# Editing a minibinder against a putative pterin-4-alpha-carbinolamine dehydratase

The target was a putative pterin-4-alpha-carbinolamine dehydratase from Azoarcus sp. Its binding site combined a helical face, the edge of a neighbouring strand and the loops at either end of that strand.

Target sequence: MLNELSTRKCTPCQGGMPALDRSEAERYLSQAPGWSLADNGSRIERHYSFRDYRSALRFVVDLSQLAEDEGHHPDISFGWGHATVSWQTKKIKGLHENDFIMAAKTDQIAGDGNGSA

Starting binder, 63 residues: GLFSSHPHVVNVEIVERGRTLDTRIRSYGSLREIVEDIVPFVERLWRELGAFDLEVRLRFENQ

This is the structural model for those sequences.
Amino acid sequence: MLNELSTRKCTPCQGGMPALDRSEAERYLSQAPGWSLADNGSRIERHYSFRDYRSALRFVVDLSQLAEDEGHHPDISFGWGHATVSWQTKKIKGLHENDFIMAAKTDQIAGDGNGSA
Amino acid sequence: GLFSSHPHVVNVEIVERGRTLDTRIRSYGSLREIVEDIVPFVERLWRELGAFDLEVRLRFENQ
Repeated sequence: MLNELSTRKCTPCQGGMPALDRSEAERYLSQAPGWSLADNGSRIERHYSFRDYRSALRFVVDLSQLAEDEGHHPDISFGWGHATVSWQTKKIKGLHENDFIMAAKTDQIAGDGNGSA
Repeated sequence: GLFSSHPHVVNVEIVERGRTLDTRIRSYGSLREIVEDIVPFVERLWRELGAFDLEVRLRFENQ
């Protein structure tokens, strides 16, 4: 299921669109295990652990490239052996399908960083 | 080039044990430049201070 979202491309979001409601967001979340709703359902976030500093940094670098390629950017917090990623569509101050597409792609980057070099 | 004109505005925070030291770095031409600029600084802090509880927060503004 995550592979299906992760193969999709982000689409432009216009600022007048309503954000996903909680029921819709929870439906997407069932396809993105490990992600949680935050800030009254206006964003999603996930914590990742890594063995060391370089693994966390590599993840952040790869995620930054993905964000540039898709034109949609996360908020990131990282340190020695960990990173937290948050997705939101800031134009609507809430969640859009793009946020879940990016969450799925983020998970693939984290899995690739664990398994390949 | 000249026609790709919107820099990424990124708020960068350095946080120690829940307290923001608040080093703001603005405007880069690409996200890769942000990471490459931050990496040596963070590595130096960890090496010199031994502070593995330091955290870097990146918050992207609208584009």

The binder's helix lay along the target helix spanning Tyr53 to Glu68, while its third strand paired with the backbone of target Ile76 and Phe78. All structures and binding effects were computed, not measured, and may be mistaken. Each design was made from, and compared with, the best one so far, called the reference.

## The helix and the paired strand

E43L+E55P was predicted to weaken binding and was dropped. Binder Glu43 had hydrogen-bonded to target Tyr53, and binder Glu55 to target Ser77. Neither replacement could make those side-chain bonds, and proline may also have distorted the strand. The edited binder could not be placed reliably, so its contacts were unknown.

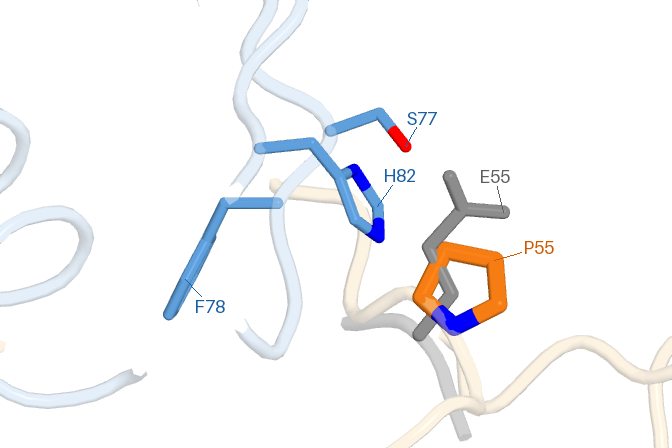
E55P near target Ser77, Phe78 and His82, with the old side chain in gray, the new one in orange and target residues in blue. Each close-up shows one of several predicted models, with close polar atoms joined by dashes; the text goes by what most predictions agree on, which may be fewer bonds.

P40R+N62Q strengthened predicted binding and became the reference. Binder position 40 made no consistent target contact before or after, and binder Gln62 only grazed target His73. Elsewhere, binder Val35 gained contact with target Ser64, while binder Leu31 lost its backbone hydrogen bond to target Glu68. Removing a proline may have steadied the helix, but neither edit was tested alone.

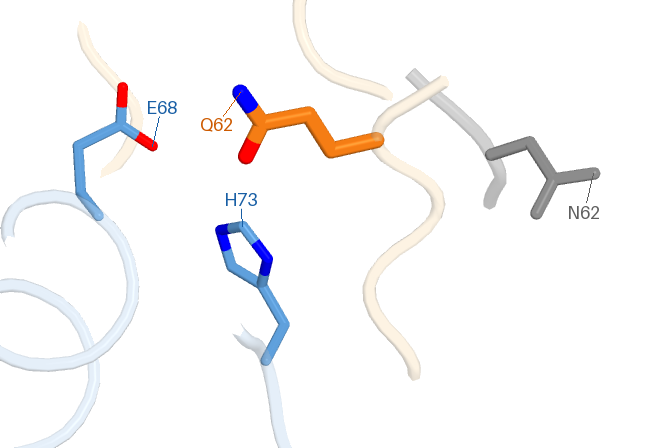
N62Q near target Glu68 and His73, with the old binder superimposed on the new pose.

With V42K+R57Y, binding was predicted to weaken, and the reference stood. Binder Val42 had brushed target Phe78, whereas the lysine leaned on target Tyr53. Binder Tyr57 met target Ser77, as the arginine had. Although binder Glu55 gained hydrogen bonds, binder Glu43 lost its salt bridge to target Arg54, perhaps disturbed by the new positive charge next door.

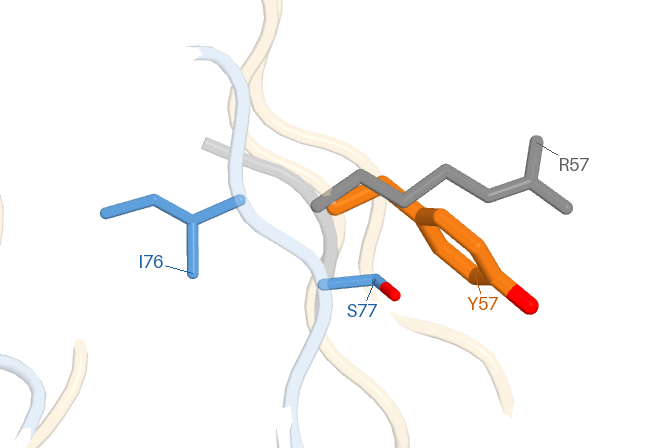
R57Y beside target Ile76 and Ser77.

L58Q was predicted to weaken binding greatly and was discarded. Binder Leu58 had joined the backbone of target Ile76 through a hydrogen bond and rested against target Ile76 and Phe78. The glutamine design gave no dependable pose. A polar amide was probably a poor match for those hydrophobic neighbours.

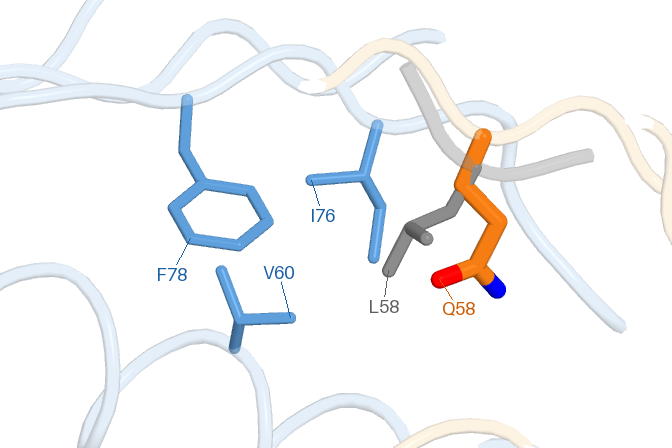
L58Q among target Val60, Ile76 and Phe78.

V35G also weakened modelled binding sharply and was not kept. Binder Val35 had nestled against target Val60, Val61 and Ser64; with glycine, the binder's placement became uncertain. Glycine has no side chain to fill that space and tends to destabilize helices, so either effect could have contributed.

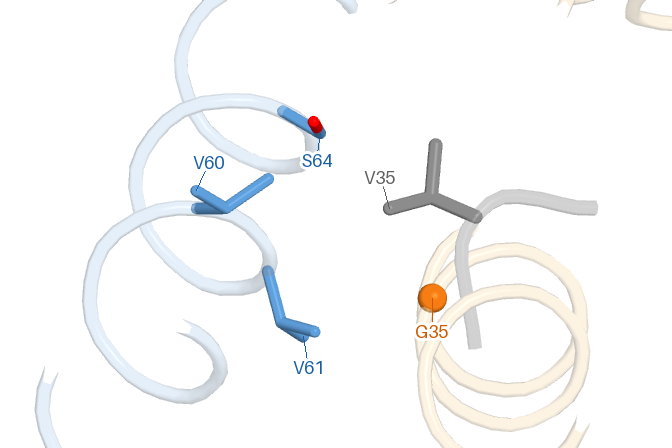
V35G facing target Val60, Val61 and Ser64.

## The binder loop and adjoining strand

The prediction for F52N+E55D was weaker binding, so the reference stayed. Binder Phe52 had lain against target Trp80, which the asparagine scarcely reached. Binder Asp55 hydrogen-bonded to target His82 and met target Phe78, but the binder helix lost some packing. Reduced nonpolar contact with the tryptophan was a plausible cause, though inseparable from the second edit.

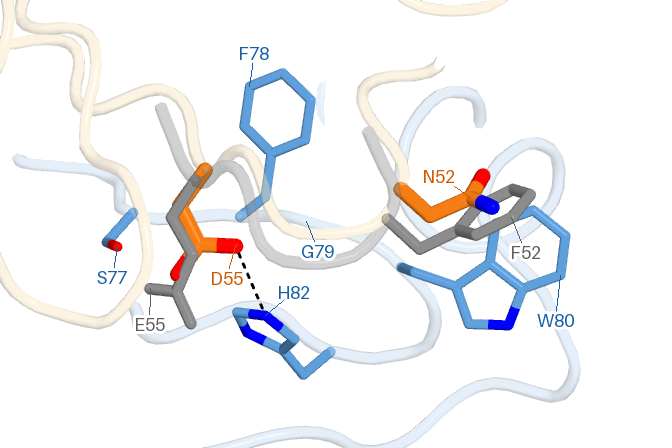
F52N+E55D with target Ser77, Phe78, Gly79, Trp80 and His82.

V56L+L58I was predicted to weaken binding and was set aside. Both binder positions kept their backbone hydrogen bonds and their contact with target Phe78. However, binder Ile58 lost the leucine's packing against target Ile76, and binder Glu43 lost its salt bridge to target Arg54. Side-chain shape appeared to matter even with hydrophobicity and strand pairing preserved.

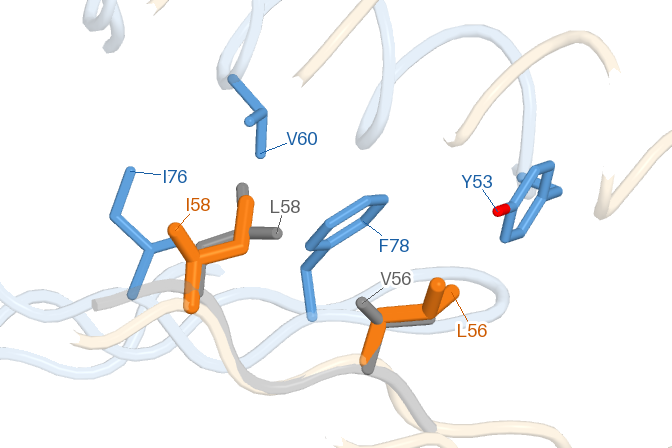
V56L+L58I with target Tyr53, Val60, Ile76 and Phe78.

F52P was predicted to strengthen binding greatly and was carried forward. The proline, in the binder's loop, retained the phenylalanine's contact with target Trp80. Binder Leu31 regained its backbone hydrogen bond to target Glu68, and binder Glu55 formed a hydrogen bond to target His82. A compact nonpolar residue may have allowed the binder to settle better while still touching the tryptophan.

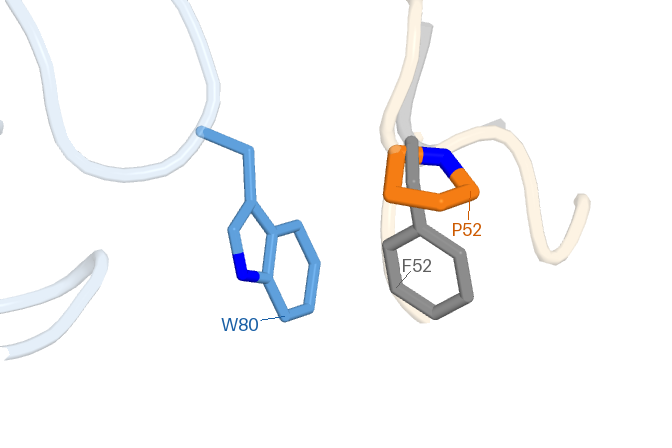
F52P beside target Trp80.

## The helical face and its neighbours

R32L+L58M brought a large predicted weakening of binding, and neither edit was kept. Binder Arg32 had rested on target Val61 and Gln65, which the leucine only skimmed. Binder Met58 preserved strand pairing and added packing against target Ile76, yet hydrogen bonds to target Tyr53 and Glu68 disappeared elsewhere. Leucine's shorter reach or methionine's flexibility could have been responsible.

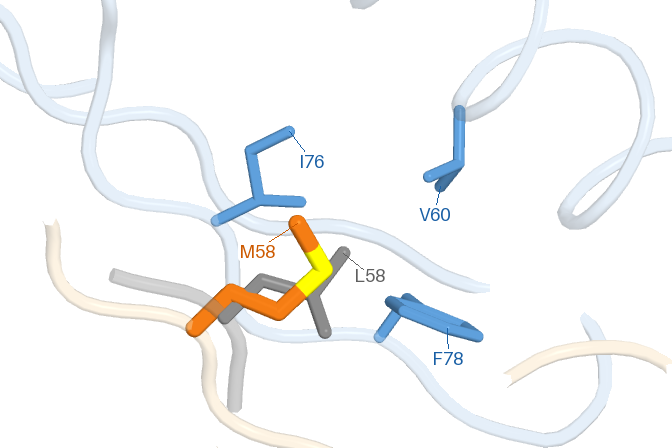
L58M among target Val60, Ile76 and Phe78.

For W46V, predicted binding was far weaker, leaving the reference unchanged. Binder Trp46 had spanned target Tyr53, Leu57, Gly79 and Trp80, whereas valine reached only the tyrosine. Some contacts formed elsewhere, but binder Leu31 lost packing at the helix's other end. The broad indole ring seemed to bridge the target's helix and strand in a way valine could not.

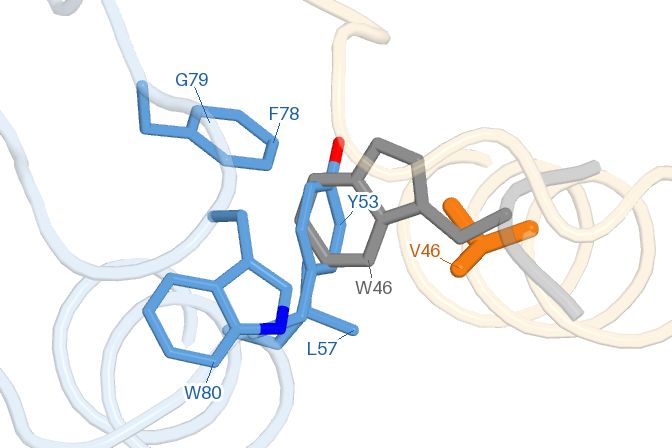
W46V with target Tyr53, Leu57, Phe78, Gly79 and Trp80.

E36D was predicted to weaken binding substantially and was dropped. Binder Glu36 had leaned on target Val61, while aspartate made no lasting contact. Binder Val39 also lost target Val61, and binder Arg32 lost target Gln65. Since the charge was unchanged, glutamate's extra methylene or its greater preference for helices probably mattered.

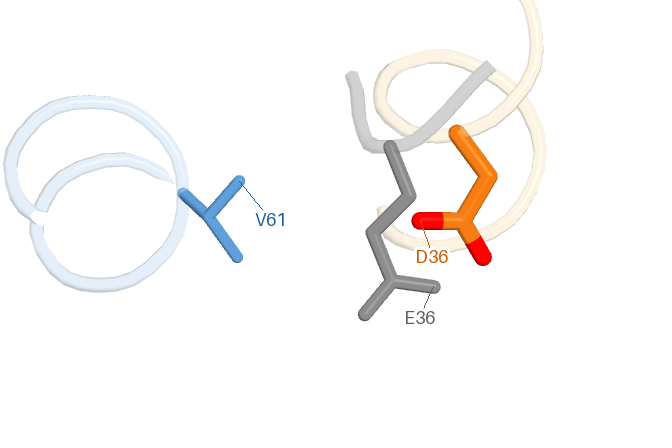
E36D beside target Val61.

## The interface margins and strand edge

E13R+I14M was predicted to strengthen binding and became the reference. Both positions lay in the binder's first strand, and neither engaged the target consistently before or after. Elsewhere, binder Trp46 gained contact with target Phe78, and binder Arg47 settled against target Tyr53 with a hydrogen bond. The effect seemed indirect, and the contacts did not reveal how it arose.

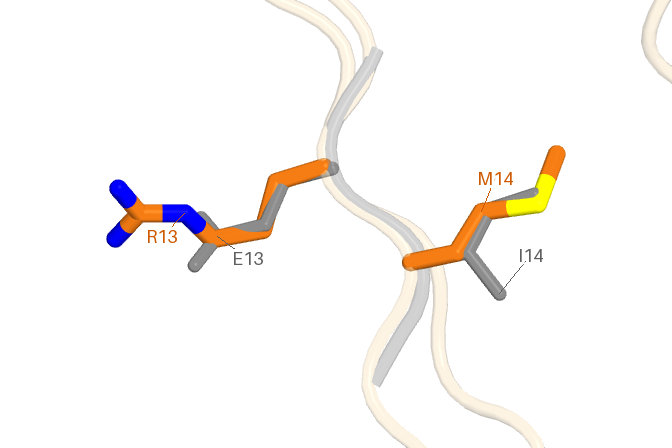
E13R+I14M, with no target residue near enough to be drawn.

Modelled binding weakened markedly with L54N+E55L, which was discarded. Binder position 54 stayed only loosely in touch with target Phe78 and Gly79. At binder position 55, leucine exchanged the hydrogen bond to target His82 for packing against target Ser77 and Phe78. Binder Glu43 and Arg47 also lost their hydrogen bonds to target Tyr53. The added nonpolar contact apparently did not compensate.

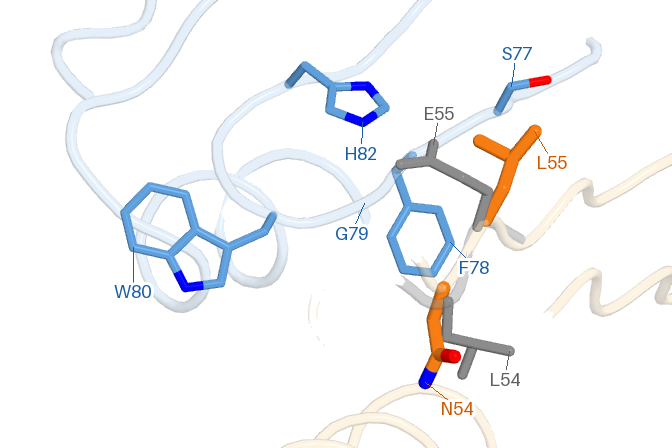
L54N+E55L with target Ser77, Phe78, Gly79, Trp80 and His82.

H8R+P52V left predicted binding about the same, so the reference was retained. Binder Arg8 formed a salt bridge to target Glu68 in place of the histidine's hydrogen bond and packing. Binder Val52 still met target Trp80. Unless the edits offset each other, this suggested that compact nonpolar character mattered more there than proline's rigid ring.

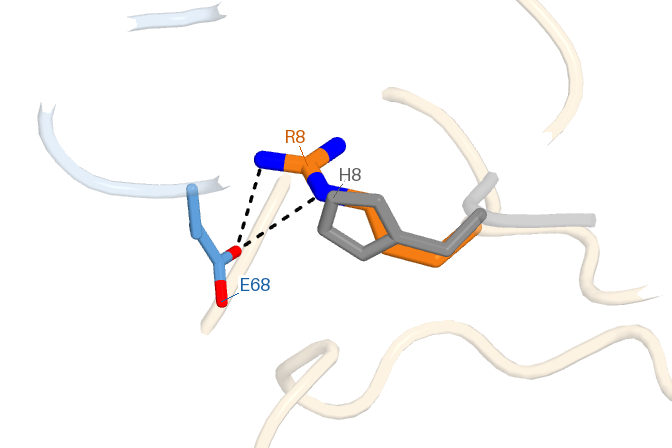
H8R beside target Glu68.

R47Y+F60M was predicted to weaken binding greatly and was not adopted. Binder Tyr47 removed a positive charge near target Arg54 and still touched target Tyr53, but lost the hydrogen bond to it. Binder Phe60 had covered target His73, Pro74 and Ile76, whereas methionine kept only the histidine. Either loss might have outweighed the relief of charge repulsion.

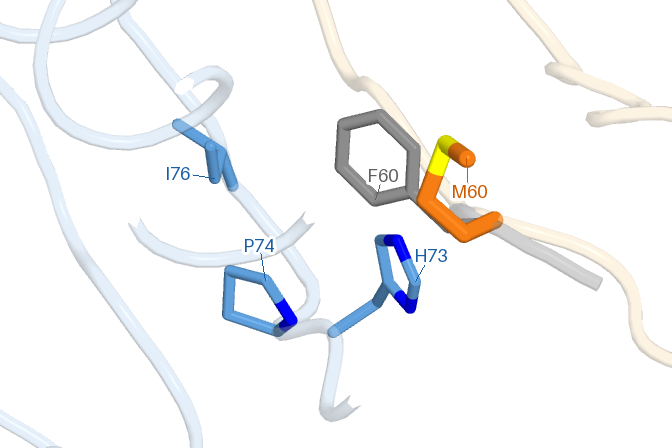
F60M with target His73, Pro74 and Ile76.

L58F weakened predicted binding, and the reference held. Binder Phe58 maintained strand pairing and contact with target Phe78, and also reached target Val60 and Ile76. However, binder Val42, Arg47 and Arg59 lost interactions with target Phe78, Tyr53 and Asp75, respectively. The larger ring may have gained its contacts by displacing other parts of the interface.

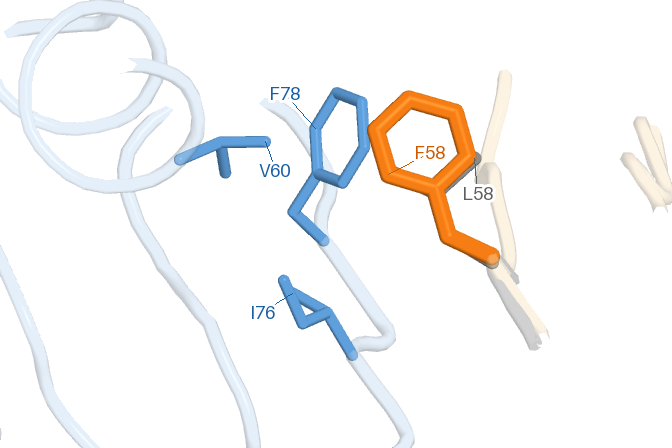
L58F among target Val60, Ile76 and Phe78.

## The whole interface

The best design carried E13R+I14M+P40R+F52P+N62Q. It was predicted to bind far more strongly than the starting binder, and its interface was modelled with confidence.

Final binder: GLFSSHPHVVNVRMVERGRTLDTRIRSYGSLREIVEDIVRFVERLWRELGAPDLEVRLRFEQQ

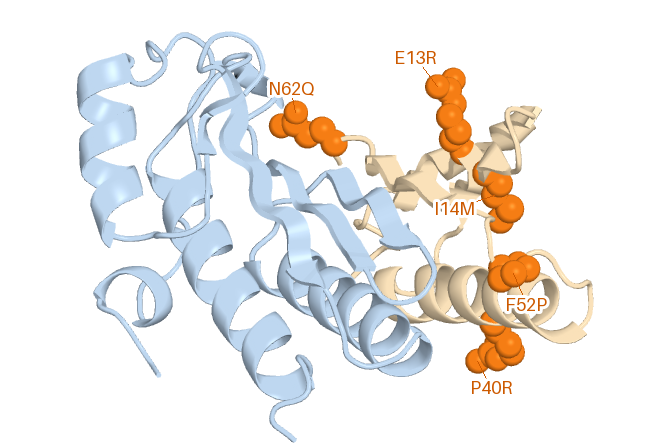
The final complex, with the target in pale blue, the binder in pale orange and side chains that differ from the start as orange spheres.

The predictions favored a binder that paired a strand with the target while laying a helix across the adjacent hydrophobic surface. On the strand, binder Val56 and Leu58 bonded to the backbone of target Phe78 and Ile76, and aromatic binder Phe60 covered target His73 and Pro74. Leucine was preferred at binder position 58 over polar glutamine or bulkier phenylalanine; isoleucine and methionine also fared worse, though only tested alongside other edits.

On the binder helix, the predictions favored nonpolar Val35 and the longer acid Glu36 near target Val61, with the large aromatic Trp46 reaching from target Tyr53 to Trp80. Shrinking any of them was costly. In the binder loop, a compact nonpolar residue at position 52 appeared to suit target Trp80.

Evidence from paired edits was less certain, but favored keeping hydrogen bonds from binder Glu43 and Arg47 to target Tyr53, and from binder Glu55 to target His82. It also suggested avoiding a mid-helix proline and exploring positions outside the interface. Extra local packing was not favored when it came at the expense of established contacts elsewhere.